An arginine on one of the target's strands offered two kinds of contact, a positive charge to pair with and a long side chain to lie against, and the starting binder used both. The target was a lactoylglutathione lyase family protein from Alphaproteobacteria, and the binder was a 116-residue nanobody. All structures and outcomes here were computed, and none was checked by experiment.

Target sequence: MYSSRDFSFARNFVAIILLMIGSAASSQNAVYDIGNYVSDVEASQKFYTSVFGFEVVMSWNEMEVSEDGVDYKTIPHKGVYMRDVNGTHLEFIESGNPENYREVQEPINHFAIRVDDVELTIARAIEAGAKLAIPISHIRIGSLNVRSGFVFGPDGERIQLVEILAE

Starting nanobody: QVQLVESGGGLVQPGGRLRLSCAASGFSFGIKYAQWYRQSPGTERELVAAINVVDGTTDYGDSVKGRFTISRDNAKTTVYLEMNSLKPEDTATYYCSAWILVVEYWGRGTQVTVSS

Numbering runs sequentially along each chain, without an antibody scheme. The arginine was the target's R158, which formed a salt bridge with E104 of the binder's CDR3 loop and lay against W99. That tryptophan also covered the target's A133, I134, F150 and F152. CDR1 reached the target's E67 and K73, CDR2 reached K131, and the framework rested on the target's V104. Each step edited the baseline, meaning the best design up to that point.

Step 1 changed L to F at position 101 and V to A at position 103, both in CDR3, and predicted binding held steady. The phenylalanine lay against the target's V65 and I75, as the leucine had. The alanine, like the valine, only grazed the target's Y37, M63 and H77. Neither found a new partner, and the baseline stayed.

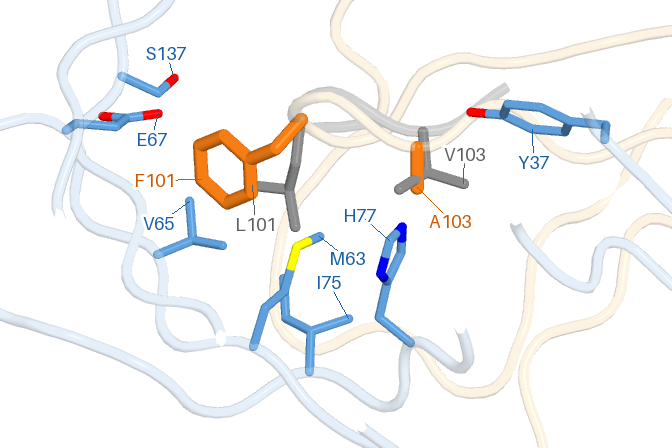
L to F at 101 and V to A at 103 near the target's V65, I75 and Y37, with old side chains in gray, new ones in orange and target residues in blue. The close-ups each come from a single predicted structure, whose polar contacts are dashed; a bond that most other predictions lack is treated as absent in the text.

Step 2 changed Y to M at position 33 in CDR1 and N to F at position 52 in CDR2. Predicted affinity went up. The methionine kept the tyrosine's contact with the target's F152. The asparagine had only brushed the target's L132, whereas the phenylalanine settled against K131 and F152, plausibly because a ring suits both a lysine's carbon chain and another ring. The salt bridge to K131 passed from the binder's D59 to D55, and the binder's T57 added a hydrogen bond to that lysine. Both edits entered the baseline, sharing the credit.

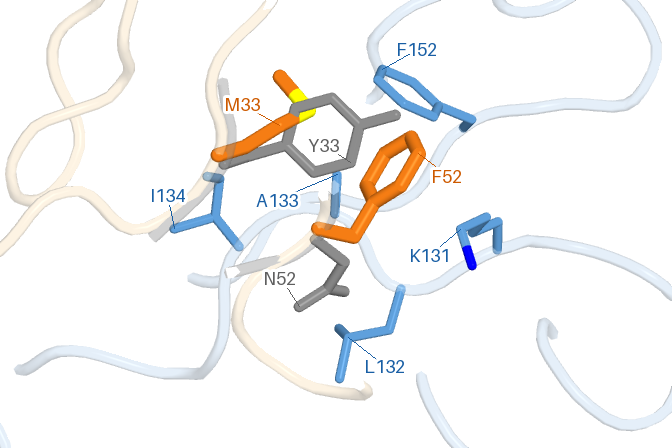
Y to M at 33 and N to F at 52, with the target's K131, L132 and F152.

The step 3 variant carried K to N at position 32 in CDR1 and D to F at position 55 in CDR2. It was predicted to be a much weaker binder. K32 had formed a salt bridge with the target's E67, and D55 another with K131. Removing both charges may have been too costly, but the variant could not be placed reliably on the target, so its contacts were unknown.

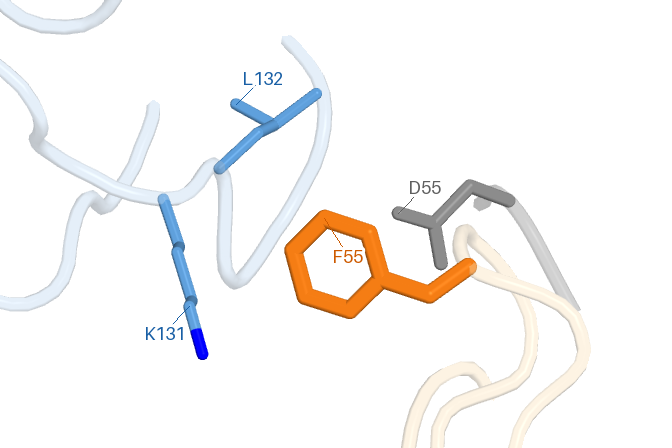
D to F at 55, with the target's K131 and L132.

With K to Y at position 32 and Y to E at position 105 in CDR3, step 4 left modelled binding about level. The new tyrosine replaced the salt bridge to the target's E67 with a hydrogen bond and leaned on I134 and P135. Position 105, previously without a stable partner, hydrogen-bonded to the target's S95. These gains may have offset losses that included the binder's T57 bond to K131. The baseline was kept.

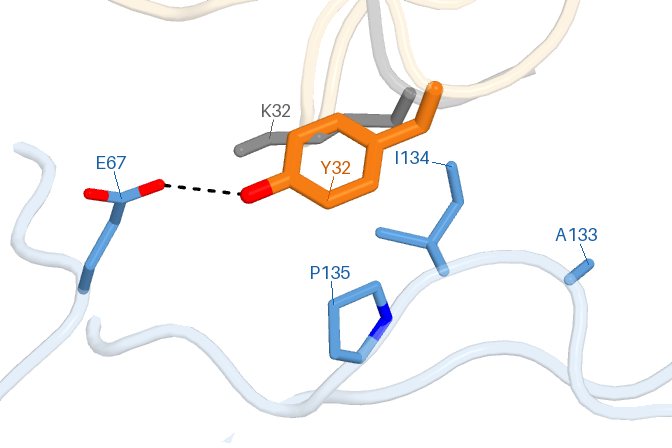
K to Y at 32, with the target's E67, I134 and P135.

Predicted affinity fell in step 5, which changed F to L at position 52 and T to P at position 57 in CDR2. The leucine still touched the target's F152 but no longer K131, and proline had no hydroxyl to keep the threonine's bond to that lysine. The binder's D55 salt bridge vanished too, suggesting that the hold on K131 depended on several neighbors together.

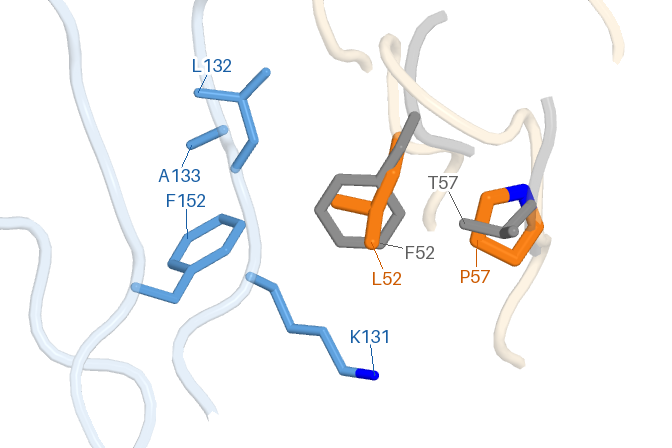
F to L at 52 and T to P at 57, with the target's K131 and F152.

Step 6 put S to E at position 28 in CDR1 together with V to Y at position 102 in CDR3, giving a weaker predicted binder. The serine had skimmed the target's K73, and the glutamate made no lasting contact despite its complementary charge. The tyrosine kept the valine's target partners, I139 and F150, and added I134, S137 and S148. The contacts did not explain the decline.

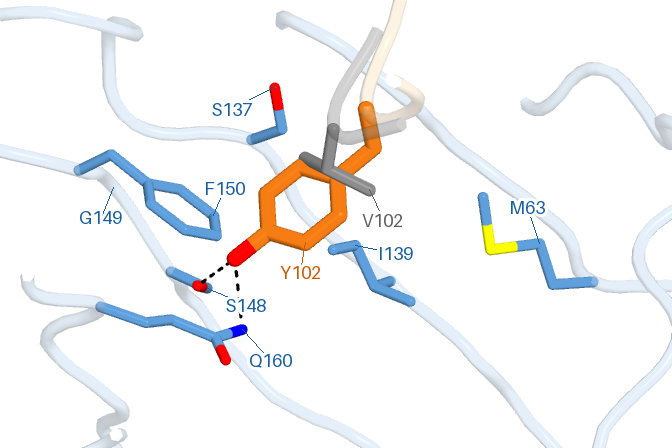
V to Y at 102, with the target's S137, I139, S148 and F150.

In step 7, V to L at position 54 in CDR2 made computed binding deteriorate. The valine had nestled against the target's L132 and P135, while the leucine held on to nothing. The binder's D55 and T57 also lost their links to K131. Since this edit came alone, it suggested that even a slightly longer side chain fitted poorly here and unsettled the loop.

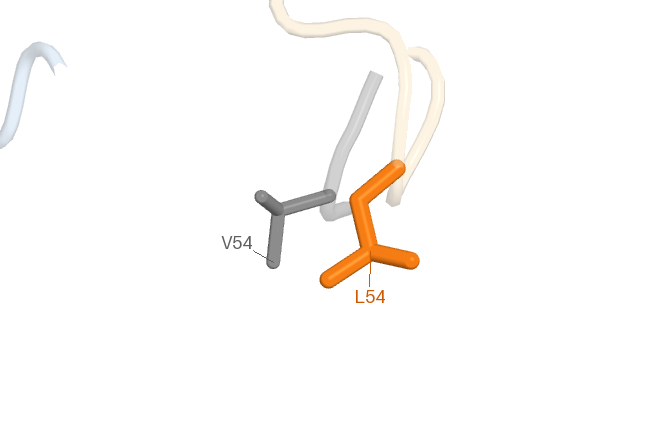
V to L at 54, with the old binder laid onto the new pose and no target residue close enough to draw.

Predicted affinity also dropped for step 8, with V to S at position 54 and E to N at position 104 in CDR3. The small, polar serine lost the target's L132 and scarcely reached P135. The asparagine preserved the glutamate's contacts with the target's Y37 and N109 but, being neutral, gave up the salt bridge to R158. Either loss could have been responsible.

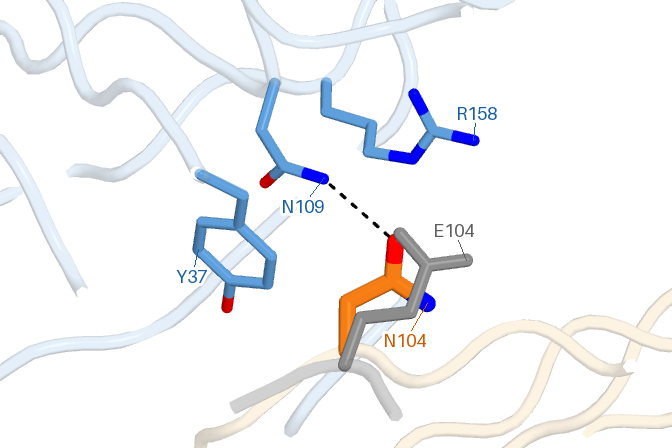
E to N at 104, with the target's Y37, N109 and R158.

The step 9 variant, F to Y at position 29 in CDR1, was modelled as neither stronger nor weaker. The phenylalanine had rested on the target's E67 and K73, and the tyrosine rested on K73 and I75. Either ring seemed able to serve this partly charged surface, and the baseline retained phenylalanine.

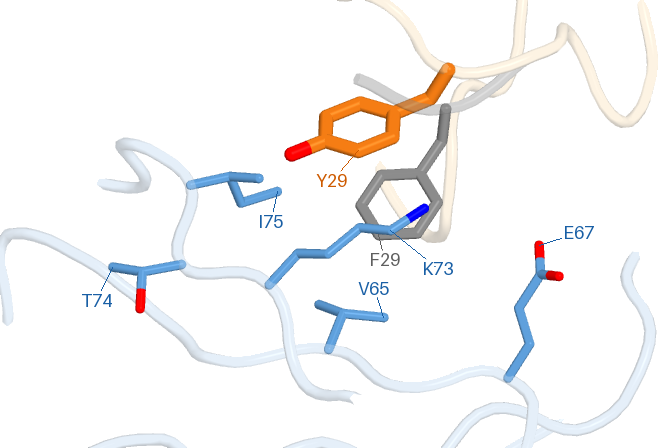
F to Y at 29, with the target's E67, K73 and I75.

Step 10 changed K to R at position 32 and F to D at position 52, and predicted binding deteriorated sharply. The arginine kept the salt bridge to the target's E67 and added contacts with I134, P135 and S137. The aspartate, however, lost the ring's hold on the target's K131 and F152, and the binder's M33 left F152 too. The binder's D59 took over the K131 salt bridge, and its R45 came close to the like-charged R158. Lost hydrophobic packing was a plausible cause, though neither edit was tested alone.

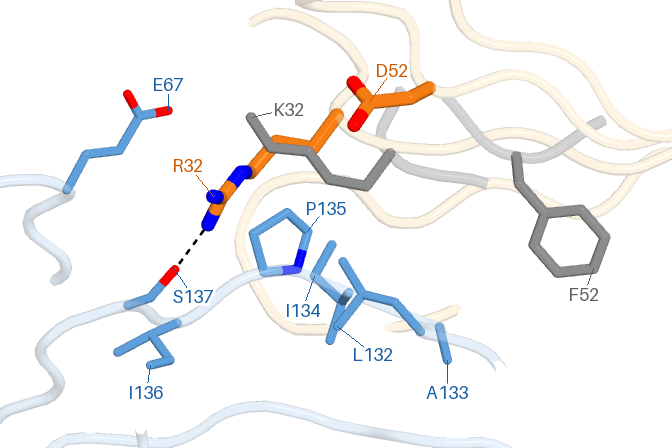
K to R at 32 and F to D at 52, with the target's E67, L132, I134 and S137.

Computed affinity fell steeply in step 11, after V to W at position 103 and E to S at position 104. The tryptophan extended the valine's packing on the target's Y37 and H77 to M63 and I75. The serine made a backbone hydrogen bond to the target's S95 but lost the glutamate's links to Y37, N109 and R158, while the binder's D55 salt bridge also broke. Extra bulk apparently could not replace those polar contacts.

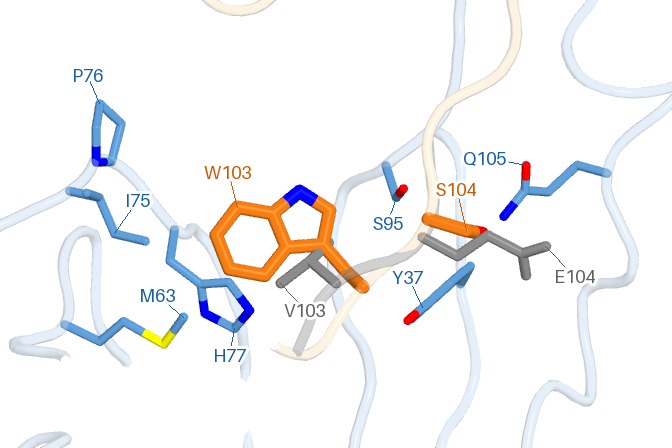
V to W at 103 and E to S at 104, with the target's Y37, M63, H77 and S95.

Step 12 introduced L to P at position 101 and V to M at position 103, producing a stronger predicted binder. The proline kept the target's V65 but let go of I75. The flexible methionine retained Y37 and H77 and reached the target's I93 as well. Elsewhere, the binder's S28 backbone hydrogen-bonded to K73, and its Q35 to R158. A stiffer loop, the longer hydrophobic reach or both may have helped, and the pair became the baseline.

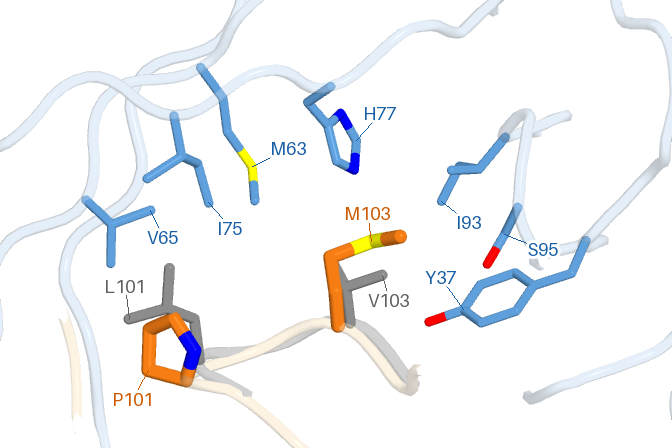
L to P at 101 and V to M at 103, with the target's Y37, V65, H77 and I93.

With V to P at position 102, step 13 improved predicted binding again. The valine had by then been lying on the target's M63 and I139, and the proline kept both and added V65. The binder's M33 and W99 also picked up the target's A133. Adjacent prolines restrict a backbone, so this lone edit may have held CDR3 in a shape suited to the hydrophobic surface. It was carried forward.

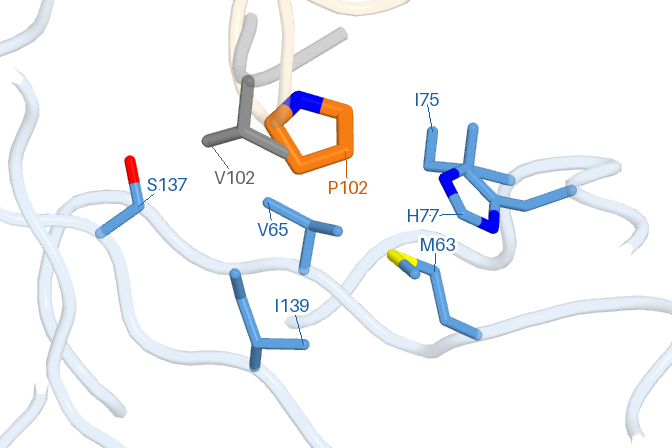
V to P at 102, with the target's M63, V65 and I139.

Predicted affinity went down in step 14, which restored two starting residues through M to Y at position 33 and P to L at position 101. The tyrosine added the target's I134 to the methionine's A133 and F152. The leucine traded I134, the proline's partner in this baseline, for V65, E67 and S137. The binder's framework Y37 lost a hydrogen bond to R158, and its S28 and K32 slipped off K73 and P135. Broader local contact may have come at the expense of the surrounding fit.

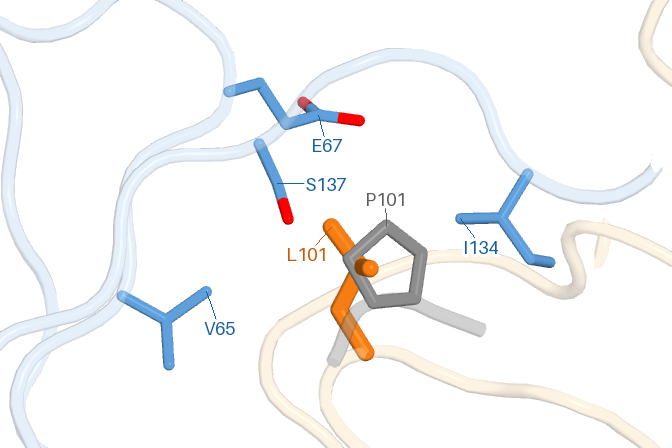
P to L at 101, with the target's V65, E67, I134 and S137.

The step 15 variant had F to L at position 29 and I to L at position 100 in CDR3, and was expected to bind far more weakly. L29 kept the ring's contacts with the target's V65 and E67 but missed K73. Position 100 merely brushed the target's I134 either way. The binder's Y37 and R108 lost hydrogen bonds to R158 and N100, yet these modest changes did not fully explain so large a fall.

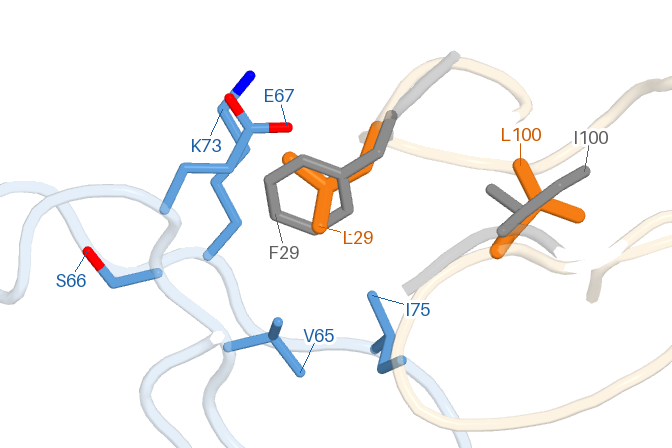
F to L at 29 and I to L at 100, with the target's V65, E67 and K73.

Step 16 changed F to D at position 29 and D to N at position 55, and predicted binding deteriorated greatly. The first edit put an acid in place of a ring that had covered the target's V65, E67 and K73. The second removed the charge that paired with K131. No trustworthy bound arrangement emerged, so repulsion from E67 and a lost salt bridge remained only possible explanations.

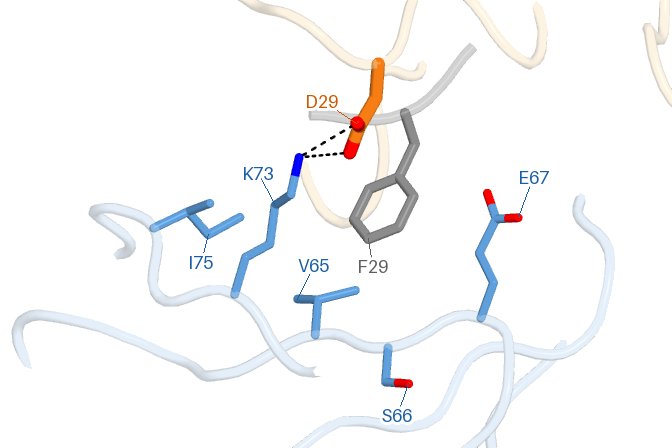
F to D at 29, with the target's V65, E67 and K73.

The best design overall came from step 13. It combined Y to M at position 33, N to F at position 52, L to P at position 101, V to P at position 102 and V to M at position 103. It was predicted to bind far better than the start, with a confidently modelled interface.

Final nanobody: QVQLVESGGGLVQPGGRLRLSCAASGFSFGIKMAQWYRQSPGTERELVAAIFVVDGTTDYGDSVKGRFTISRDNAKTTVYLEMNSLKPEDTATYYCSAWIPPMEYWGRGTQVTVSS

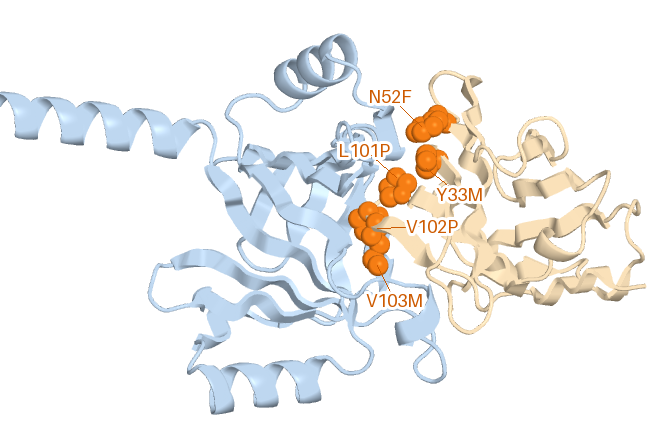
The whole final complex, with the target in pale blue, the binder in pale orange and side chains that differ from the start as orange spheres.

Against this target, the predictions favored hydrophobic contacts of the right shape, flanked by paired charges. In CDR3, that meant prolines at 101 and 102 on the target's I134, M63, V65 and I139, methionine at 103 reaching I93, and an acid at 104 facing R158. The binder's W99 and its framework contacts with the target's V104 persisted but were never edited. In CDR2, the predictions favored an aromatic ring at 52, a compact valine at 54, and D55 and T57 around the target's K131. In CDR1, they favored a ring at 29, methionine at 33 against the target's F152, and a partner for E67 at 32.

The predictions argued against lengthening position 54 and, less firmly because those edits came in pairs, against removing the rings at 29 and 52 or the acids at 55 and 104. They gave no support to adding bulk simply to touch more of the target.